# Designing a minibinder against an Aquimarina DUF4468 protein

The target is the DUF4468 domain-containing protein from Aquimarina algiphila.

Target sequence: MKNYLFILAAFFCILMNAQQTPASSPVEFNQTTNKILLNQFVRTALKNTVSEESINGNKYYEEDYRVANIFVDDVVIGEYPVRYNGFHDEIEVMEGNKVSALLPKKNVKVVFDEYIYKTLNDDVDARKKSYFIDFQNGKNVSLILKARKKIKRAAQPHSGLGGSIPANFYEDYKYYIKDKSGDLTKIKLKKKEVLAVLKDKKTEIEKFASSKKLSFKKKEDLIKIIDYYNTL

Starting minibinder: MSKRERHIKQLKREVEALKKRLDNPDEAIKLFERALDRYVKDGFSENQLDYLESLYYPLRRTPEEEKKDVLKQVIEQMEELIAQLEAE

Predicted starting complex, target first:
Amino acid sequence: MKNYLFILAAFFCILMNAQQTPASSPVEFNQTTNKILLNQFVRTALKNTVSEESINGNKYYEEDYRVANIFVDDVVIGEYPVRYNGFHDEIEVMEGNKVSALLPKKNVKVVFDEYIYKTLNDDVDARKKSYFIDFQNGKNVSLILKARKKIKRAAQPHSGLGGSIPANFYEDYKYYIKDKSGDLTKIKLKKKEVLAVLKDKKTEIEKFASSKKLSFKKKEDLIKIIDYYNTL
Amino acid sequence: MSKRERHIKQLKREVEALKKRLDNPDEAIKLFERALDRYVKDGFSENQLDYLESLYYPLRRTPEEEKKDVLKQVIEQMEELIAQLEAE
């Protein structure tokens, strides 16, 4: 009984700490998850082309795989190592040495401690779903990021005698504030644009940001400002 | 002919049409876009439509220099779907 009670207490402490970290599981949990269930929602991920291998930078929001919880239409799919490919707009899922891409379903969520990937209607083509990052984990008002990557090729060097022109992946990031009704308002990371959307609490927000020395121009600071907004 | 057999034949025809356009990927993209509309009308399942639609946007978004290589991969993945349907 004492050992069992100690085990339960340790397990409870782990659950309390999990609120601050991903609900990550070891690789063996992925192996015990029903592989058939995941396979209904994936295809083989697209491989790098030969020309992509020569492109500087990377196509990912975060290059390393990290364990996240995957949900499709609110059904638990499981815990898997994932990363977001911003060039192809794909969540890449690793199963051992195989890499798959999640199919963009009506309601996909990929959950980390710090943020959630969600499928939303695309801001340009409302008929398709695209991945967006929600930094408030679906709270009332959220900072939203469309974290795309694009290839930019440098202009031809001075004489054109330099041979190949280097290419780079670059950030084509778009930010939005999602209101209580779920409507997205596109913003720049600038004080005036953020406060225009959050105008009902403008004084409180300005005081909080000033007292904590937070910048509306920095994503990480804006996350904190919006966290504060949601407490009001 | 069963619905599944009709869908397999339809996908095989679309794969062959895409293969014929490997040297003109923009024409293949237009063909694939029109094919997506037909798949909806022809009663492909939601999962099959999601699979096929998920291949279209990477292909359309790819810069010209890489479109042929991505189109080859799209064709391979359509062939994987056909194989899955044939195995059911």

All structures and outcomes here are model predictions, and none has been tested at the bench.

## Helix 3 and its neighbors

For Asn47→Glu/Asp69→Asn, the prediction is that binding is sharply down from the starting design, our initial reference. There, binder Asn47 hydrogen-bonds to target Lys105, and binder Asp69 rests against target Thr49. The mutant cannot be placed reliably on the target, so we have no new contacts to read and cannot blame either mutation alone.

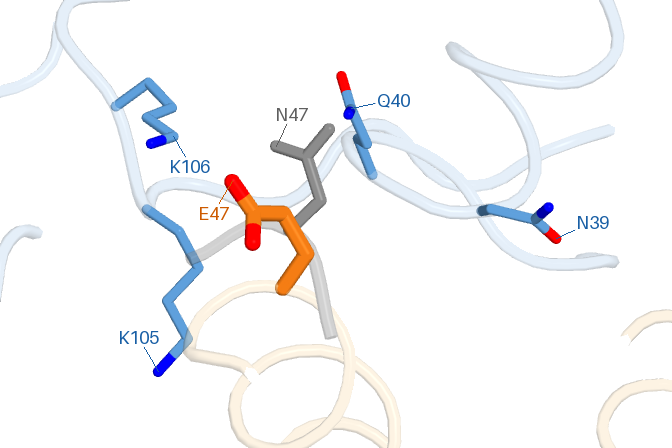
Asn47→Glu near target Gln40 and Lys105, with the old side chain gray, the new one orange and target residues blue. Only one of the repeated predictions is pictured each time, with dashes for its possible hydrogen bonds; the text counts only contacts that most of the models share.

The Glu46→Asp/Arg60→Leu mutant should bind about as well as the reference, which stays in place. Binder residue 46 only grazes target Lys105 as either acid, and residue 60 has no lasting contact before or after. Such peripheral positions may simply have little to lose.

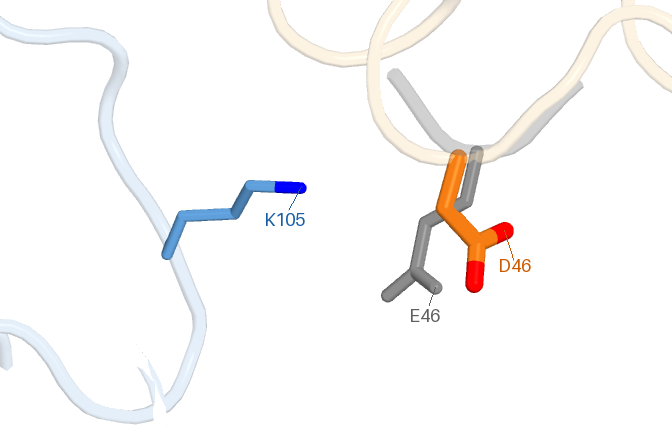
Glu46→Asp beside target Lys105.

The predicted change in binding for Asp50→Asn is a large decrease. Binder Asp50 lies against target Leu103 and Lys105 and forms a salt bridge with the lysine, whereas the mutant has no dependable docked position. Asparagine keeps the shape but drops the charge, which suggests that the charge matters.

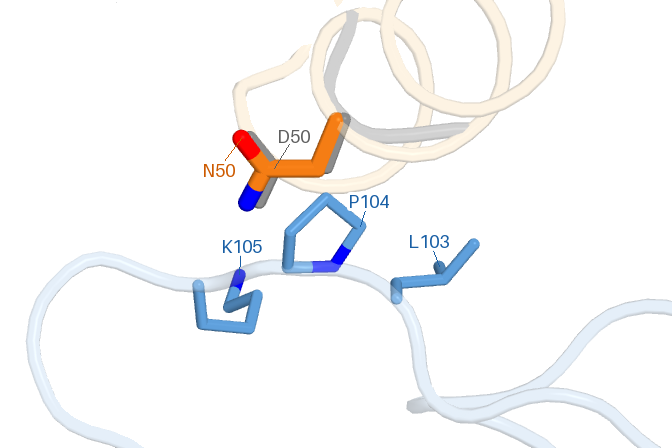
Asp50→Asn, overlaid on the reference pose, with target Leu103, Pro104 and Lys105.

Tyr57→Asn/Pro58→Tyr appears detrimental to predicted binding. Binder Tyr57 leans on target Lys128, a contact the shorter asparagine loses. The new Tyr58 meets target Leu46 and His88, as proline did, while binder Ser54 loses a backbone hydrogen bond with target Arg43. Either mutation could be responsible.

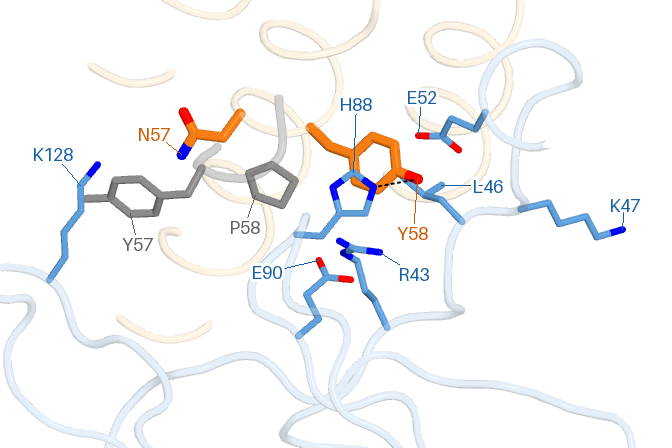
Tyr57→Asn/Pro58→Tyr with target Arg43, Leu46, His88 and Lys128.

## The connecting loop and helix 4

Looking at Pro63→Val/Glu66→Tyr, the computed binding verdict is strongly unfavorable. In the reference, binder Pro63 nestles against target Phe87 and Ile151, and binder Glu66 hydrogen-bonds to target Ser51 and pairs with Arg153. No trustworthy complex emerges for the mutant. Losing proline's rigidity or adding a bulky ring might explain this, but the pair does not separate them.

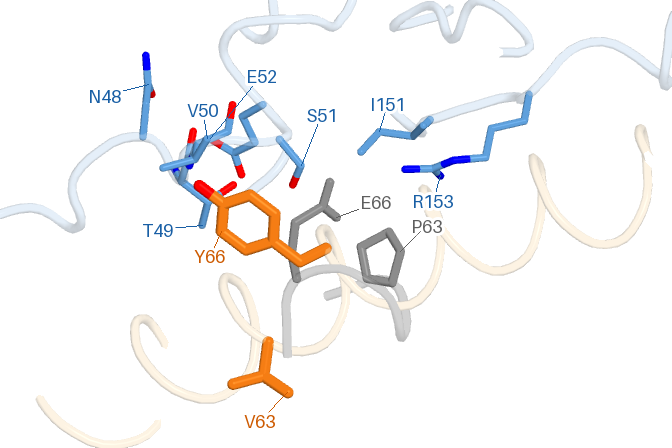
Pro63→Val/Glu66→Tyr, overlaid on the reference pose, with target Ser51, Glu52, Ile151 and Arg153.

For Val70→Leu, the call is that predicted binding is up. Binder Val70 hardly reaches target Leu46 and Thr49, whereas leucine settles against target Leu46 and His88. The extra carbon probably fills space that valine leaves open, and leucine also suits a helix better. This mutant becomes the reference.

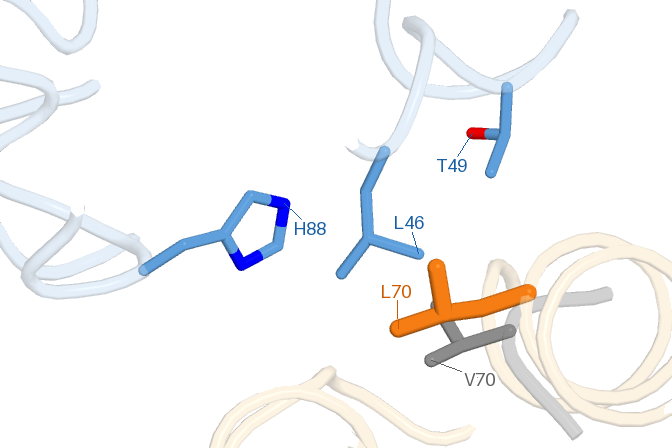
Val70→Leu with target Leu46, Thr49 and His88.

The Gln73→Asn mutant should bind far less tightly than the reference. Binder Gln73 lies along target Lys47 and hydrogen-bonds to its backbone. With asparagine, the binder's placement becomes uncertain. The amide is the same but sits one carbon closer to the helix, so reach is the likely problem.

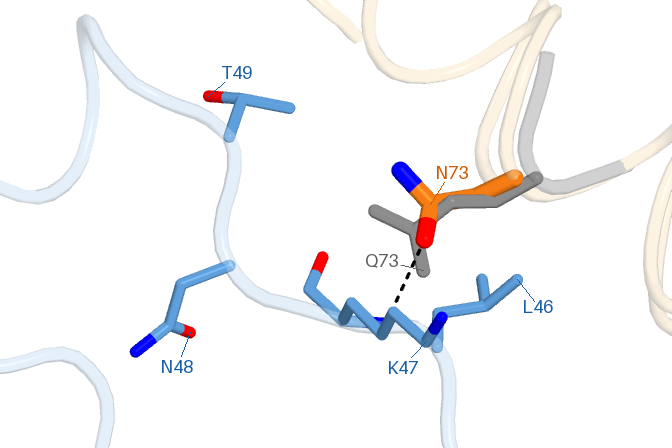
Gln73→Asn with target Leu46, Lys47 and Asn48.

The expected change in binding for Gln10→Met/Glu66→Gln is essentially none, and neither mutation is kept. Binder position 10, on helix 1, makes no steady contact either way. At 66, a salt bridge with target Arg153 gives way to a hydrogen bond with target Ser51, suggesting that this position can do without its charge.

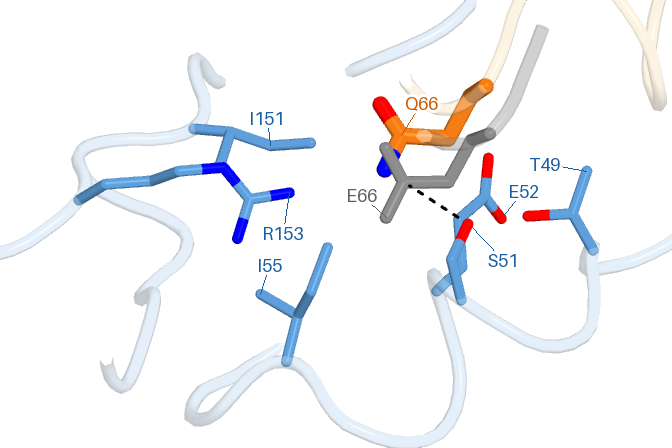
Glu66→Gln with target Ser51, Glu52 and Arg153.

Glu65→Thr appears strongly detrimental to modelled binding. Binder Glu65 lies against target Arg153 and forms a salt bridge with it, while threonine merely brushes target Ser51. Binder Asp50 also loses touch with target Leu103. Threonine is both shorter and uncharged, so this mutant cannot tell us which property matters.

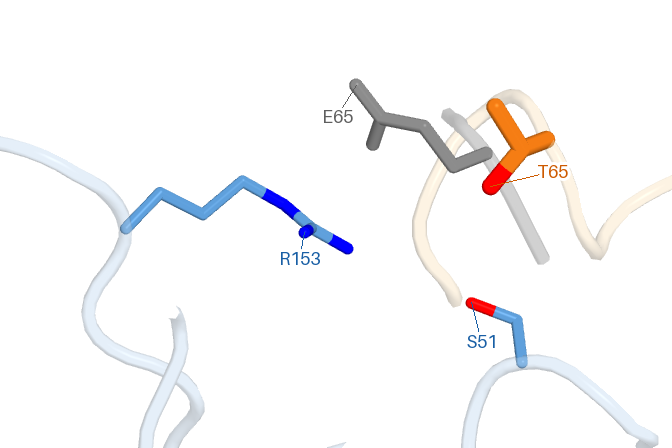
Glu65→Thr with target Ser51 and Arg153.

## The end of helix 3 and the loop

Looking at Ser54→Trp, the predicted verdict on binding is heavily unfavorable. Binder Ser54 hydrogen-bonds with target Arg43, including through backbone, and the mutant finds no convincing way to dock. A serine held this close to the target probably leaves no room for tryptophan's double ring.

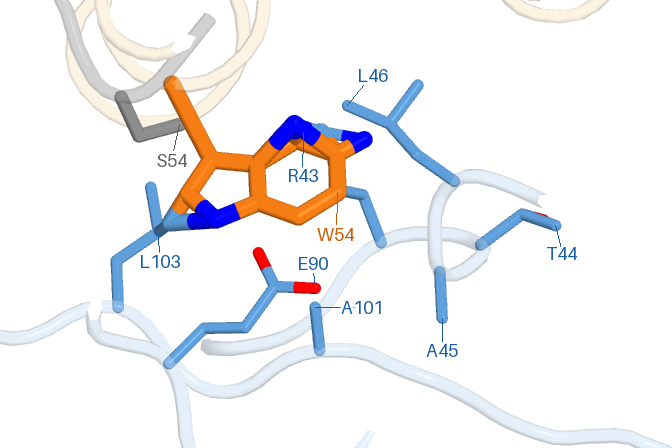
Ser54→Trp with target Arg43, Thr44, Leu46 and Leu103.

For Tyr57→Glu, predicted binding is down. In the current reference, binder Tyr57 hydrogen-bonds to target Asp125 and rests on Lys128. Glutamate only skims target Lys128 and Arg148, despite their opposite charge. Together with the earlier Asn57 mutant, this suggests that the site prefers a broad ring with a hydroxyl at its tip.

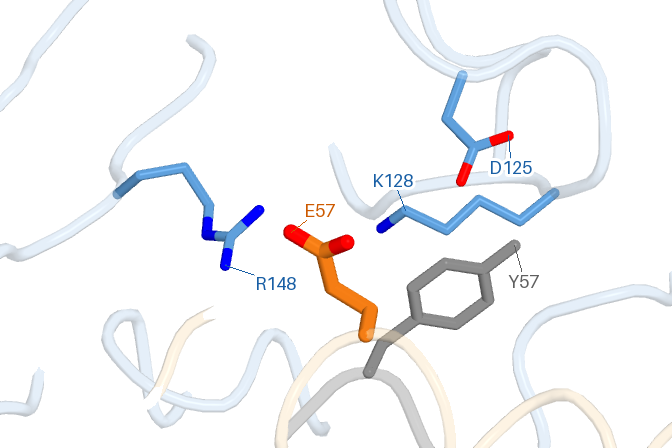
Tyr57→Glu with target Asp125, Lys128 and Arg148.

The Thr62→Ser mutant should bind more tightly than the reference, and it takes over that role. Binder Thr62 has only glancing contact with target Phe87 and His88, and serine has no steady contact. Elsewhere, binder Leu70 now meets target Thr49. Removing a methyl group may let the loop and helix settle closer, though the contacts offer only a hint.

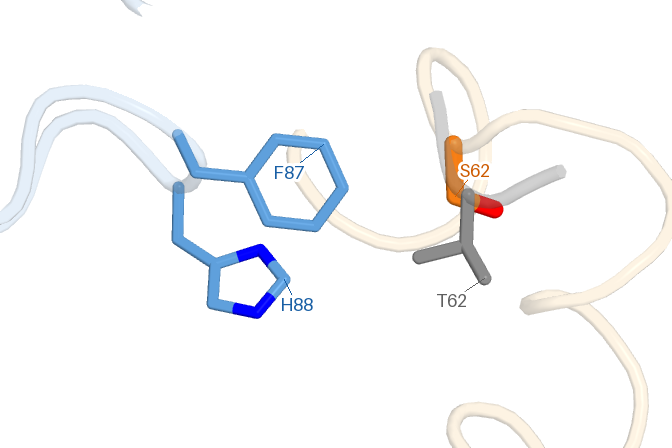
Thr62→Ser with target Phe87 and His88.

## Polar contacts along helices 3 and 4

The predicted change in binding for Glu53→Leu/Gln77→Leu is a steep decrease. Binder Glu53 forms a salt bridge with target Lys105, and binder Gln77 lies against target Thr44 and hydrogen-bonds to its backbone. Leucine side chains can make neither bond, and the mutant has no reliable bound arrangement. We cannot divide the cost between the two.

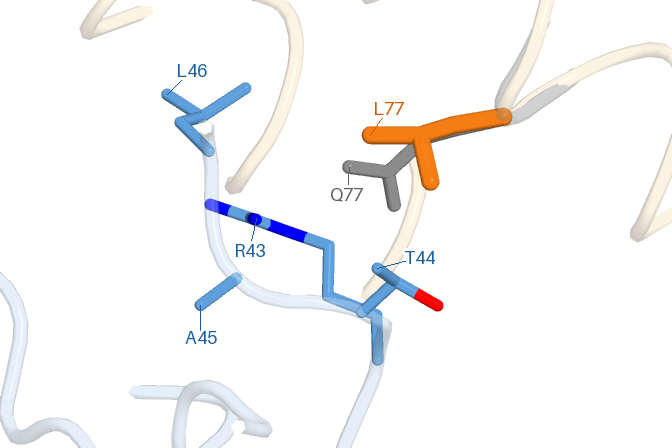
Gln77→Leu, overlaid on the reference pose, with target Arg43, Thr44 and Ala45.

Gln77→Val appears detrimental to computed binding. Binder Val77 touches target Arg43 but gives up the hydrogen bond to the target's Thr44 backbone, and contacts shift around binder Asp50 and Ser54. Both nonpolar replacements at 77 are consistent with a need for glutamine's amide.

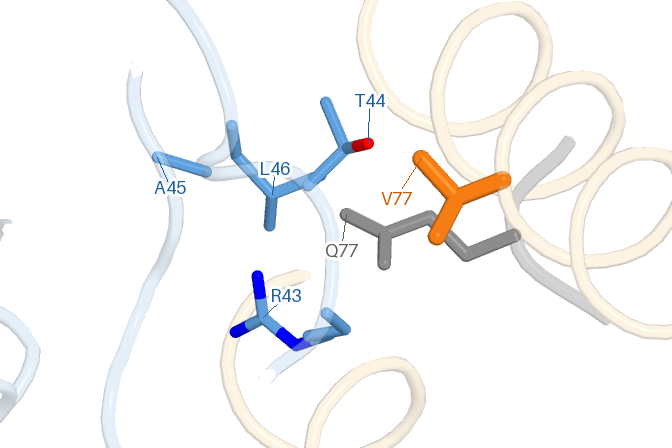
Gln77→Val with target Arg43 and Thr44.

Looking at Asp50→Met/Glu66→Tyr, the modelled binding verdict is strongly unfavorable. Binder Met50 still touches target Lys105 but loses aspartate's hydrogen bond to its backbone and the contact with Leu103. Binder Glu66, which in this reference hydrogen-bonds to target Thr49 and Ser51 and sits near the like-charged Glu52, becomes a tyrosine spread over target Ser51, Glu52, Ile55 and Ile151. Binder Leu70 loses target His88. The Asn50 result makes the missing acid a suspect, but tyrosine may contribute too.

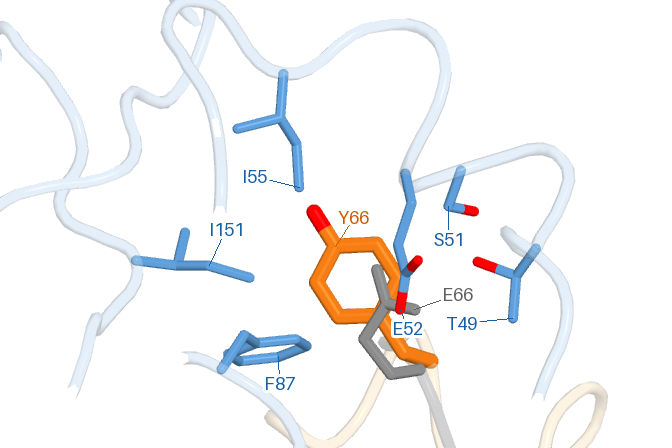
Glu66→Tyr with target Ser51, Glu52, Ile55 and Ile151.

For Glu65→Asp, the prediction is that binding is sharply down. Binder Glu65 only grazes target Ser51 and Arg153 in this reference, and aspartate actually forms a salt bridge with Arg153. Meanwhile, binder Asp50 loses target Leu103 and the Lys105 backbone, and binder Ser54 loses target Pro104. Since threonine also fares badly, length may matter here, with shorter side chains perhaps pulling the binder out of position.

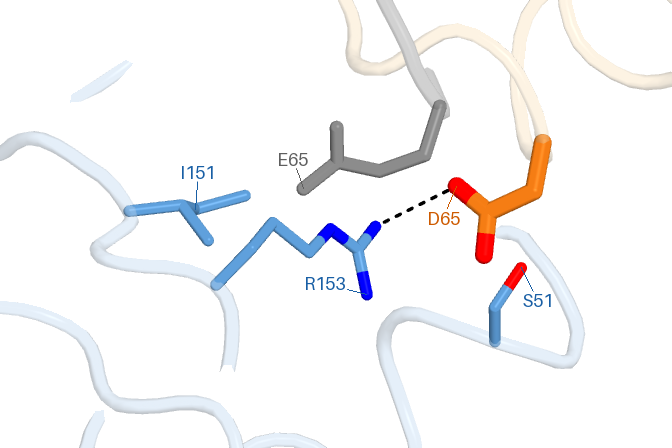
Glu65→Asp with target Ser51, Ile151 and Arg153.

## Helix 2 and the interface edges

The Glu33→Met mutant should bind much less tightly than the reference. Neither residue at this helix 2 position makes steady contact with the target. Binder Asp50 and Ser54 lose the same contacts as in the previous mutant, while Ser54 and Glu66 gain others. An indirect effect on the fold is possible, but the contacts do not explain so large a drop.

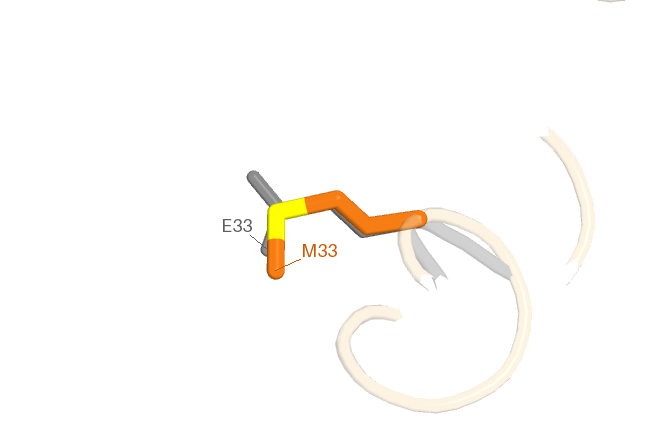
Glu33→Met, with the old binder overlaid on the new pose and no target residue close enough to draw.

The predicted change in binding for Glu53→Ser/Glu66→Met is an increase, making this mutant the reference. Binder Ser53 gives up the salt bridge with target Lys105, which now pairs with binder Asp50. Binder Asn47 gains hydrogen bonds to that lysine and to the target's Gln40 backbone, although binder Glu46 loses a salt bridge with target Lys106.

At 66, methionine trades glutamate's hydrogen bonds for packing against target Glu52, Phe87 and Ile151, and removes an acid from beside Glu52. Neutral glutamine brought no gain earlier and both tyrosine mutants fared badly, so a flexible, nonpolar chain may fit best. Still, neither mutation is tried alone, and the credit belongs to the pair.

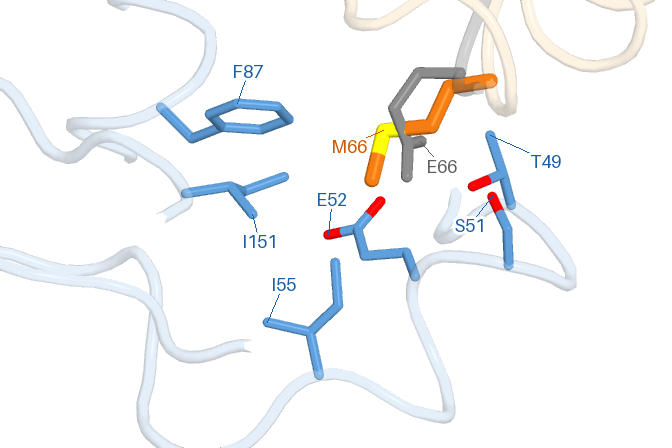
Glu66→Met with target Glu52, Phe87 and Ile151.

## The whole interface

The best design overall carries Glu53→Ser/Thr62→Ser/Glu66→Met/Val70→Leu. It is predicted to bind far better than the starting design, with a confidently modelled interface.

Final minibinder: MSKRERHIKQLKREVEALKKRLDNPDEAIKLFERALDRYVKDGFSENQLDYLSSLYYPLRRSPEEMKKDLLKQVIEQMEELIAQLEAE

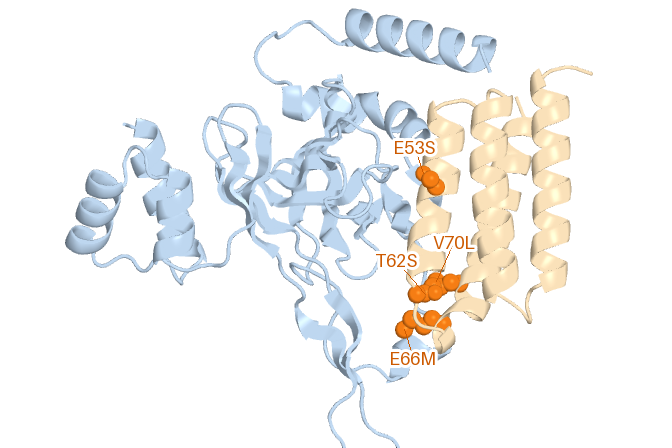
The final complex, with the target pale blue, the binder pale orange and side chains that differ from the start as orange spheres.

On binder helix 3, the predictions favor an acid at 50 facing target Lys105, a small serine at 54 against target Arg43, and tyrosine at 57 between target Asp125 and Lys128. Binder Asn47 adds hydrogen bonds, while Tyr51 and Leu55, which are never varied, cover target Arg43.

Around the loop and helix 4, they favor nonpolar packing: binder Leu70 against target Thr49 and His88, and Pro63 and Met66 against target Phe87 and Ile151, though these last two are judged only in pairs. Serine is preferred to threonine at binder position 62. Long polar side chains suit the rest, with binder Glu65 reaching target Arg153, and Gln73 and Gln77 reaching the target backbone at Lys47 and Thr44.

The predictions argue against removing the charge at binder position 50, adding bulk at 54, losing the ring at 57, shortening 65 or 73, and making 77 nonpolar. They also favor keeping binder Glu33, even though it has no steady contact with the target.